A tryptophan on a loop, next to the leucines of a neighbouring helix, is the most distinctive residue at this site on a Burkholderiales protein containing a co-chaperone DjlA N-terminal domain. The binder is a 116-residue nanobody, numbered sequentially along the chain rather than by an antibody scheme. Every structure and binding effect described here is computed, and none is measured.

Target sequence: MRHYPVNSPQAAARIVALTVVADGDIAASEIECLDRLAVHEQLGLTRHELLTLLDHFCEDLLSSGQLNWADICPVDERTLADLMSEIEDFTLRLKVLRLCVELAEADAHVDDGESAVLSAAVEHWGLHREMFRPPARN

Starting nanobody: EVQLQASGGGLVQAGGSLRLSCAASRSIAGAIPTGWYRQAPGKQRELVASISFVDRLKYPDSVKGRFAISRDNAENTVYLQMNSLKPEDTAVYYCNTREGLIQEFWGQGTQVTVSS

Predicted complex (target, then binder):
């Protein structure tokens, strides 16, 4: 896994990317959902920068050789801990989790990825779903 | 399931050019990555060129500047343009793609032979 500066937009975007790719599929609906929710804007990235981050993450996952697509989370516990450790800022942690929840509400393909990230947030950040709310939906 | 059909190989003299094609049975626009590999007798299969879904390109130093990968998503086809061919480029060339991150698909190989 490559490393990003702590609290960087790239570190935050990679947690969102994990939510998207956790089922082992990158469907056009998932890319469209990222666009519709303007995830790149919310993370302070251009659309191209977000998609490039996703591409780099997929490359790193494929090169790691330790993927297990039978589990809810395709990466091992050490890798997940490393990803979570790159975000220390509380406000950024909440923003990332809200984005993952919004993605899962908009696209059921990311439900396993959301579950993996929410579990990691409890374990590594001490944050439970009731501590944050997504933007209002109508 | 994706089926890949590689074509365009043949015999060519050193300094010549060839263009390989890999036709996919359905869309590969979201494939990560899509590329070409080669295997010479008695050697390991090696990456020759890859293109990502955001058109990020990768080439090993042995072919950089001589080979160019491209894709046509409307035709579900990936191409490898090979210029300035050398005898050491002689190999069976394979195209490869993934559907998502789990399933990898390989085309049948196409022979490229470069005579001195």

That tryptophan, Trp69, forms a hydrophobic patch with the target's Val21, Cys58 and Leu62. On one side lies a loop carrying Gly24 and Ile26, and along the helix sit the acidic Asp55 and Glu59. In the starting model, the binder's CDR3 covers the patch, CDR2 lies along the helix, and CDR1 reaches between helix and loop.

The first round changes leucine 101 to isoleucine in CDR3, which strongly disfavors predicted binding. Leu101 rests against the target's Val21, Gly24, Cys58, Leu62 and Trp69, and its backbone hydrogen-bonds to that of Gly24. With isoleucine, no reliable binding pose emerges. The two residues are equal in size and similarly hydrophobic, so I suspect that branching next to the backbone gives the wrong shape.

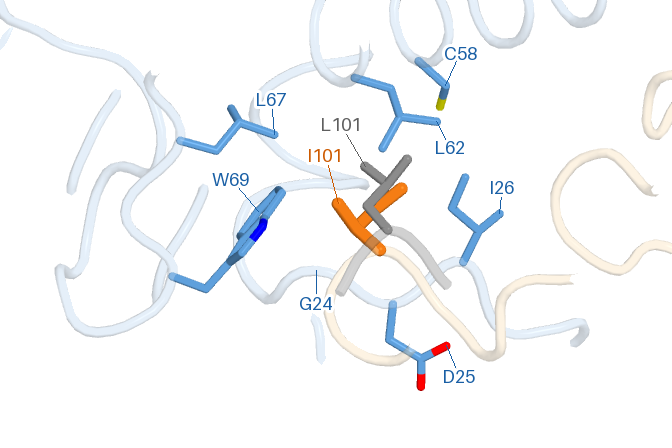
Leucine 101 to isoleucine, overlaid on the earlier pose near target Gly24, Leu62 and Trp69, with the old side chain gray, the new one orange and target residues blue. Here and below, any dashes link polar atoms that lie close in one sampled model; the text goes by what most predictions agree on, which may be fewer bonds.

With isoleucine 32 to tyrosine in CDR1, the binder is predicted to bind much less tightly. Ile32 fits against the target's Ile26 and Cys58, whereas the tyrosine variant cannot be placed with confidence. A long ring with a polar tip is probably too much for the space between loop and helix.

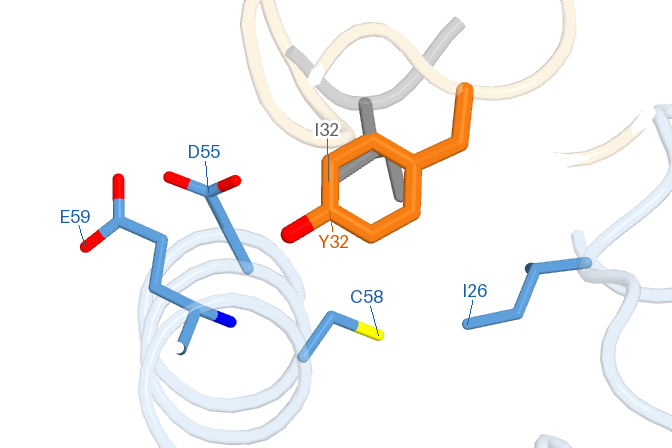
Isoleucine 32 to tyrosine, beside target Ile26, Asp55, Cys58 and Glu59.

For leucine 101 to phenylalanine, the predicted direction is downward, though less steeply than with isoleucine. Again no dependable pose replaces leucine's contacts around the target's Cys58, Leu62 and Trp69. Phenylalanine keeps the hydrophobic character and branches at the same carbon as leucine, which may soften the loss, but its broad ring seems a poorer fit.

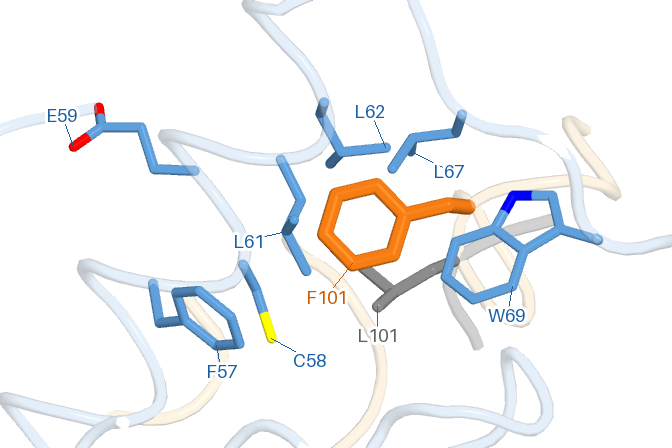
Leucine 101 to phenylalanine, overlaid on the earlier pose near target Cys58, Leu61, Leu62 and Trp69.

Changing arginine 98 to asparagine in CDR3 makes predicted binding far weaker. Arg98 leans on the target's Leu62, and without it the pose becomes uncertain. Asparagine lacks the long aliphatic stem that lets arginine pack against a leucine, although that contact alone hardly explains so large a loss.

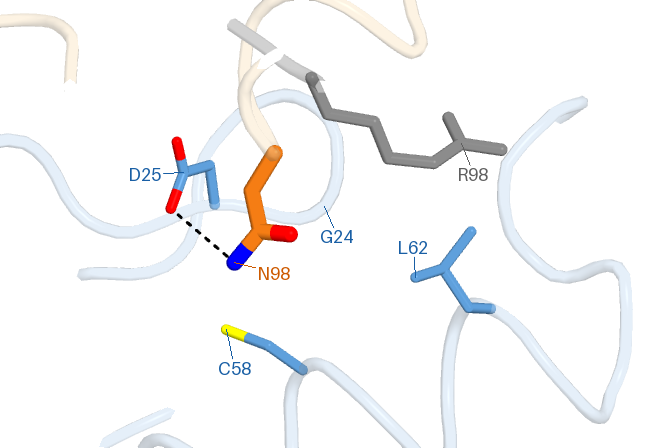
Arginine 98 to asparagine, with target Gly24, Asp25, Cys58 and Leu62.

Adding serine 52 to aspartate, phenylalanine 53 to arginine and glycine 100 to arginine together should make binding much weaker. In CDR2, Ser52 hydrogen-bonds to the target's Asp55 and Phe53 lies against Leu54 and Asp55, while Gly100 in CDR3 only grazes Gly24 and Asp25. The variant has no convincing pose. A carboxylate facing Asp55 is a plausible culprit, as is a charge against Leu54, but the effects cannot be separated.

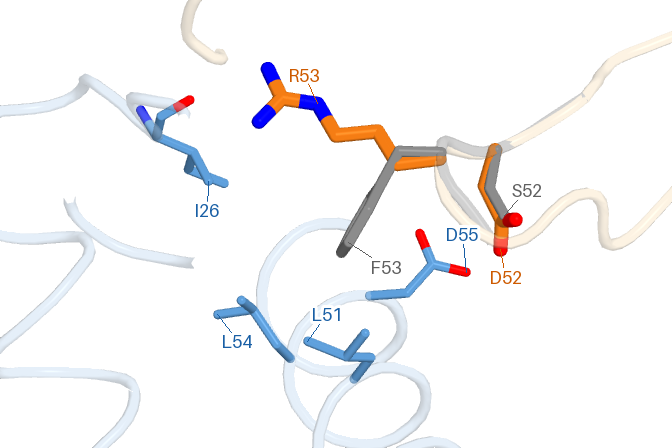
Serine 52 to aspartate and phenylalanine 53 to arginine, overlaid on the earlier pose by target Leu51, Leu54 and Asp55.

Substituting isoleucine 102 to arginine in CDR3 favors predicted binding. Ile102 touches the target's Gly24 and Trp69, and arginine keeps only the tryptophan contact. Arginine often lies well against an aromatic ring, and its charge may suit the nearby acidic loop, but no salt bridge appears, so the contacts leave the gain largely unexplained. This becomes the best design so far, and Arg102 is carried forward.

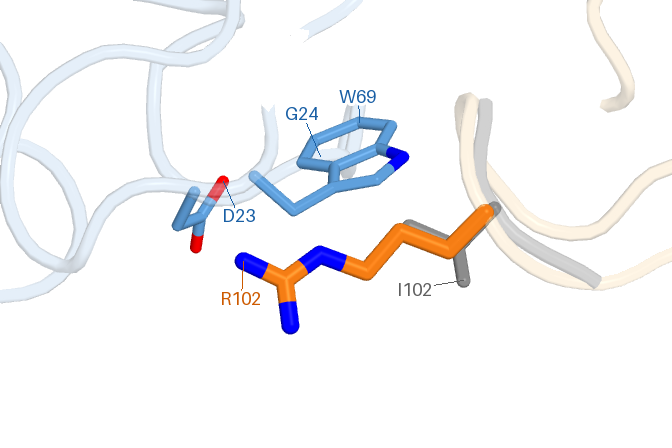
Isoleucine 102 to arginine, next to target Asp23, Gly24 and Trp69.

With serine 52 to phenylalanine, leucine 101 to lysine and arginine 102 to lysine, the binder is predicted to bind far less tightly than the best design so far. No trustworthy pose remains. Phenylalanine cannot make serine's hydrogen bond to the target's Asp55, Lys101 would bring a charge into the hydrophobic patch, and Lys102 lacks a flat guanidinium to set against Trp69. Any of these could contribute.

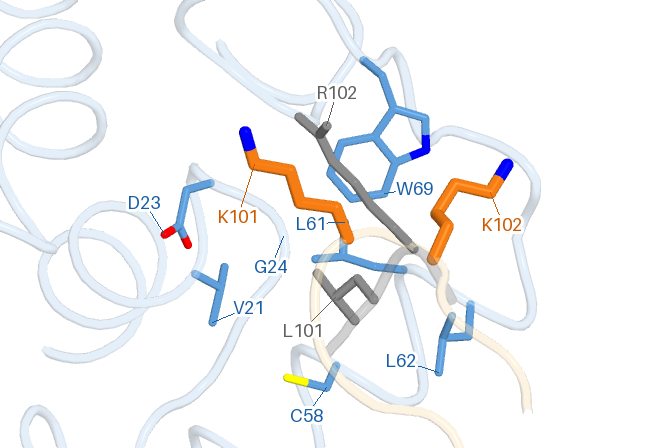
Leucine 101 to lysine and arginine 102 to lysine, overlaid on the earlier pose around target Val21, Gly24, Leu62 and Trp69.

For arginine 56 to leucine in CDR2, the prediction moves sharply downward. Arg56 forms salt bridges with the target's Asp55 and Glu59 and rests against His56. Leucine still reaches the helix, touching Thr52 and Asp55, but cannot pair with the acids. A new hydrogen bond from the binder's Arg102 to the backbone of target Asp23 does not make up the difference. Since the complex still holds together, this is fairly direct evidence that the positive charge matters.

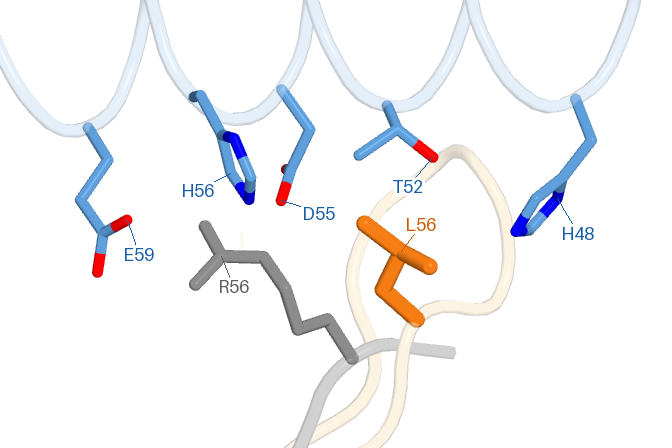
Arginine 56 to leucine, facing target Thr52, Asp55, His56 and Glu59.

Combining arginine 56 to tyrosine, arginine 98 to serine and leucine 101 to tyrosine makes predicted binding much weaker. The round gives up the salt bridges to the target's Asp55 and Glu59, shortens the side chain resting on Leu62, and offers a polar ring to the patch by Trp69. No clear pose results. Each position has already proved sensitive alone, so I would not single one out.

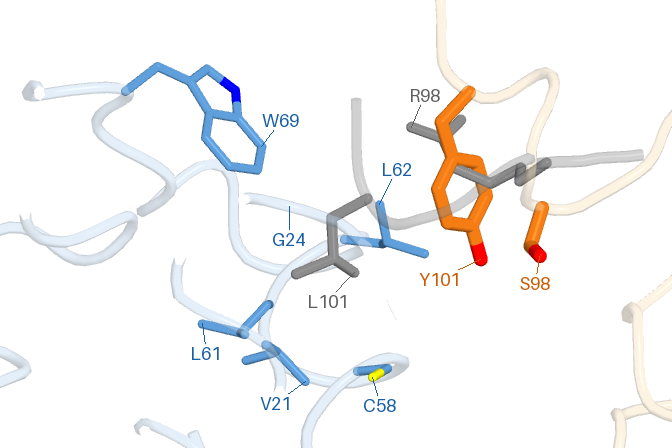
Arginine 98 to serine and leucine 101 to tyrosine, overlaid on the earlier pose near target Cys58, Leu62 and Trp69.

Introducing phenylalanine 53 to valine should weaken binding greatly. The ring covers the target's Leu54 and Asp55, and with valine the model no longer settles on a pose. Valine is hydrophobic too, but it may simply be too short to reach the helix.

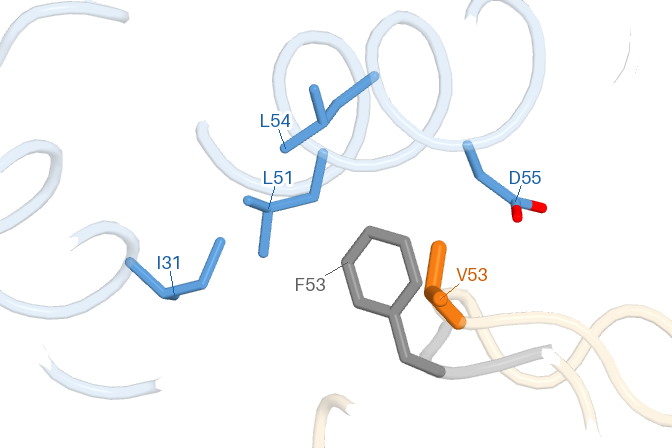
Phenylalanine 53 to valine, overlaid on the earlier pose beside target Ile31, Leu51, Leu54 and Asp55.

Changing leucine 101 to glutamate within CDR3 strongly disfavors predicted binding. Leucine's fit among the target's Val21, Cys58, Leu62 and Trp69 gives way to an uncertain pose. Burying a carboxylate there would mean stripping off its water with no positive partner in return.

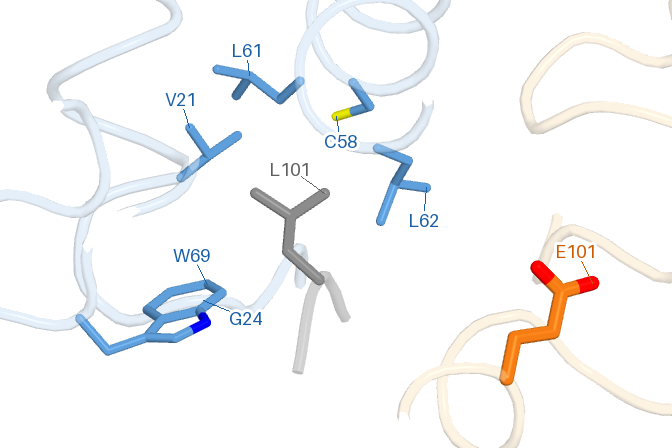
Leucine 101 to glutamate, overlaid on the earlier pose among target Val21, Cys58, Leu62 and Trp69.

With phenylalanine 53 to histidine, the binder is expected to bind much less tightly. Histidine keeps a ring where Phe53 meets the target's Leu54 and Asp55, yet yields no reliable pose. Taken with valine, this suggests that the position needs both reach and a nonpolar surface.

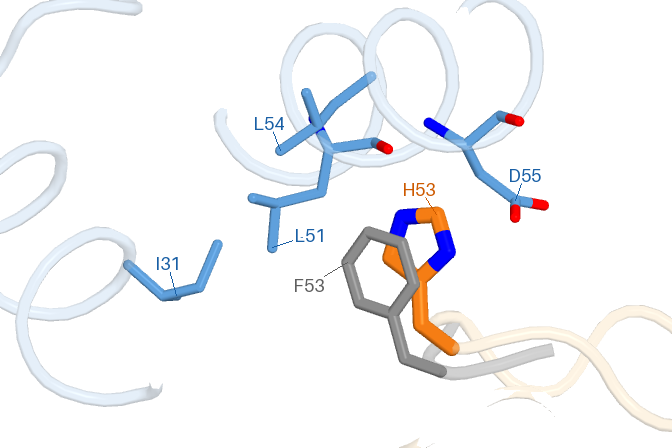
Phenylalanine 53 to histidine, overlaid on the earlier pose beside target Ile31, Leu51, Leu54 and Asp55.

For glycine 30 to tyrosine in CDR1, the predicted direction is upward. Glycine merely brushes the target's Ile26, whereas tyrosine lies against Ala28 and Ile31. Elsewhere, the binder's Arg56 gains a hydrogen bond to target His56. The ring probably helps by covering hydrophobic surface that had gone unused. Tyr30 joins Arg102 in the best design so far.

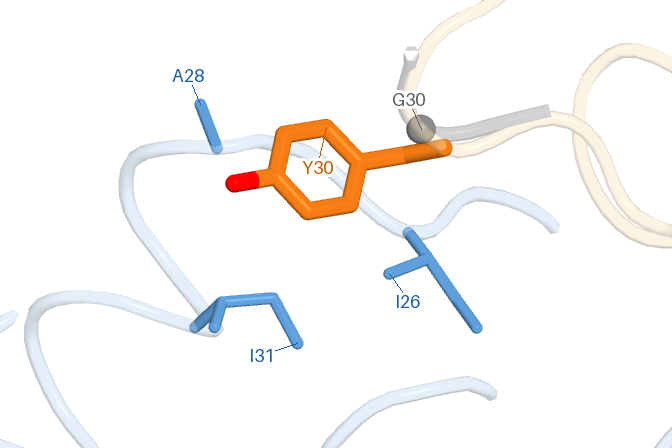
Glycine 30 to tyrosine, with target Ile26, Ala28 and Ile31.

Together, isoleucine 32 to valine, arginine 56 to serine and leucine 101 to arginine make predicted binding far weaker. Valine trims the side chain against the target's Ile26 and Cys58, and serine forfeits the salt bridges to Asp55 and Glu59. Arginine puts a charge into leucine's hydrophobic seat, which by now includes target Leu67. The variant has no credible pose, and the blame cannot be apportioned.

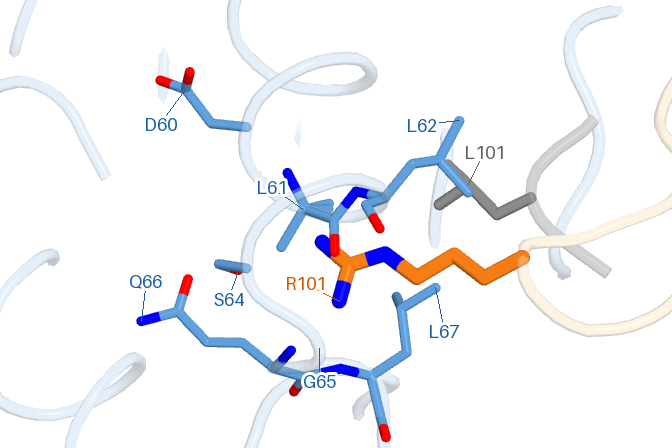
Leucine 101 to arginine, overlaid on the earlier pose near target Leu61, Leu62, Gln66 and Leu67.

Adding proline 33 to tyrosine, phenylalanine 53 to isoleucine and valine 54 to alanine should make binding tighter. Pro33 in CDR1 has no lasting contact with the target. Tyr33 hydrogen-bonds to Asp55 and to the backbone of Asp55 and Glu59, and lies against Cys58, Glu59 and Leu62. In CDR2, position 53 moves from the target's Ile26, Leu54 and Asp55 to its Ile31 and Leu51, while position 54 keeps Leu51 and trades Asp55 for Thr52.

The neighbours adjust too. The binder's Tyr30 reaches target Glu32, Ile32 picks up Leu54, and Ser52 packs against Asp55, while Arg56 loses its contacts with His56. Tyr33 is the tempting explanation, and isoleucine may offer the nonpolar reach that valine and histidine lack, but none of these substitutions is tested alone. All three are kept.

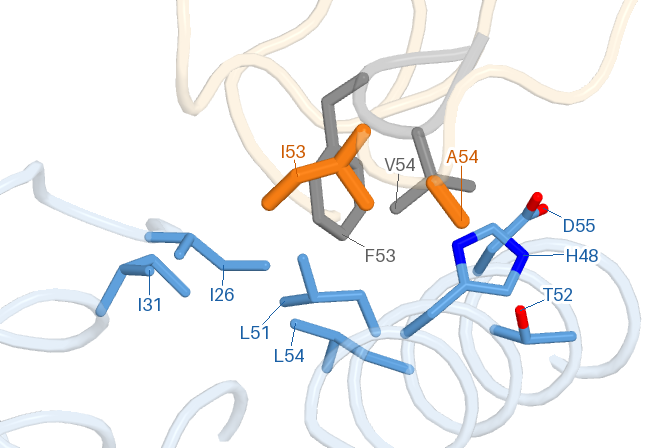
Phenylalanine 53 to isoleucine and valine 54 to alanine, near target Ile31, Leu51, Thr52, Leu54 and Asp55.

That design is the best overall, with Tyr30, Tyr33, Ile53, Ala54 and Arg102. It is predicted to bind far better than the starting nanobody, and its interface is modelled with confidence.

Final nanobody: EVQLQASGGGLVQAGGSLRLSCAASRSIAYAIYTGWYRQAPGKQRELVASISIADRLKYPDSVKGRFAISRDNAENTVYLQMNSLKPEDTAVYYCNTREGLRQEFWGQGTQVTVSS

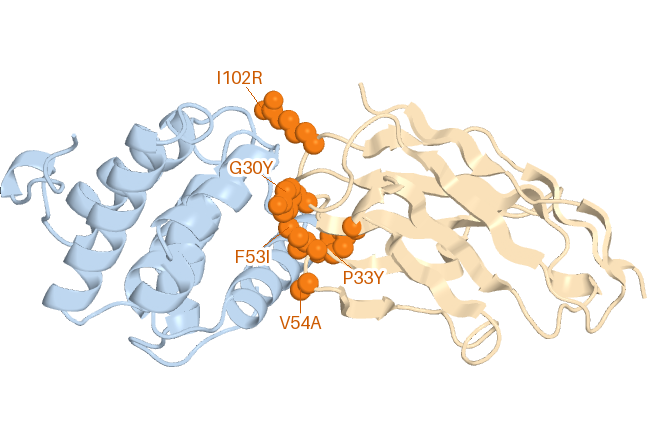
The whole final complex, with the target pale blue, the binder pale orange and side chains that differ from the start as orange spheres.

The predictions favor, above all, leucine at binder position 101, seated in the target's patch of Val21, Cys58, Leu61, Leu62, Leu67, Trp69 and Pro74. Beside it they favor arginines at 102, against Trp69, and at 98, against Leu62. In the final model, CDR3 also runs along the target's loop, with backbone hydrogen bonds from Leu101 and Arg102 to Gly24 and from Glu99 to Ile26, and a hydrogen bond from Gln103 to Asp25.

The target's Asp55 and Glu59 call for positive charges and hydrogen-bond donors, supplied by the binder's Arg56, Lys58, Ser52 and Tyr33. The hydrophobic surface around target Ile26, Ile31, Leu51 and Leu54 suits tyrosine at 30, isoleucine at 32 and a sizeable nonpolar residue at 53, with Ile53 and Ala54 supported only in company with Tyr33. The models argue against reshaping or charging position 101, a bulky ring at 32, a short or polar side chain at 53, and losing the arginine at 56 or 98. The room to add contacts appears to lie in CDR1, where the starting side chains leave target surface uncovered.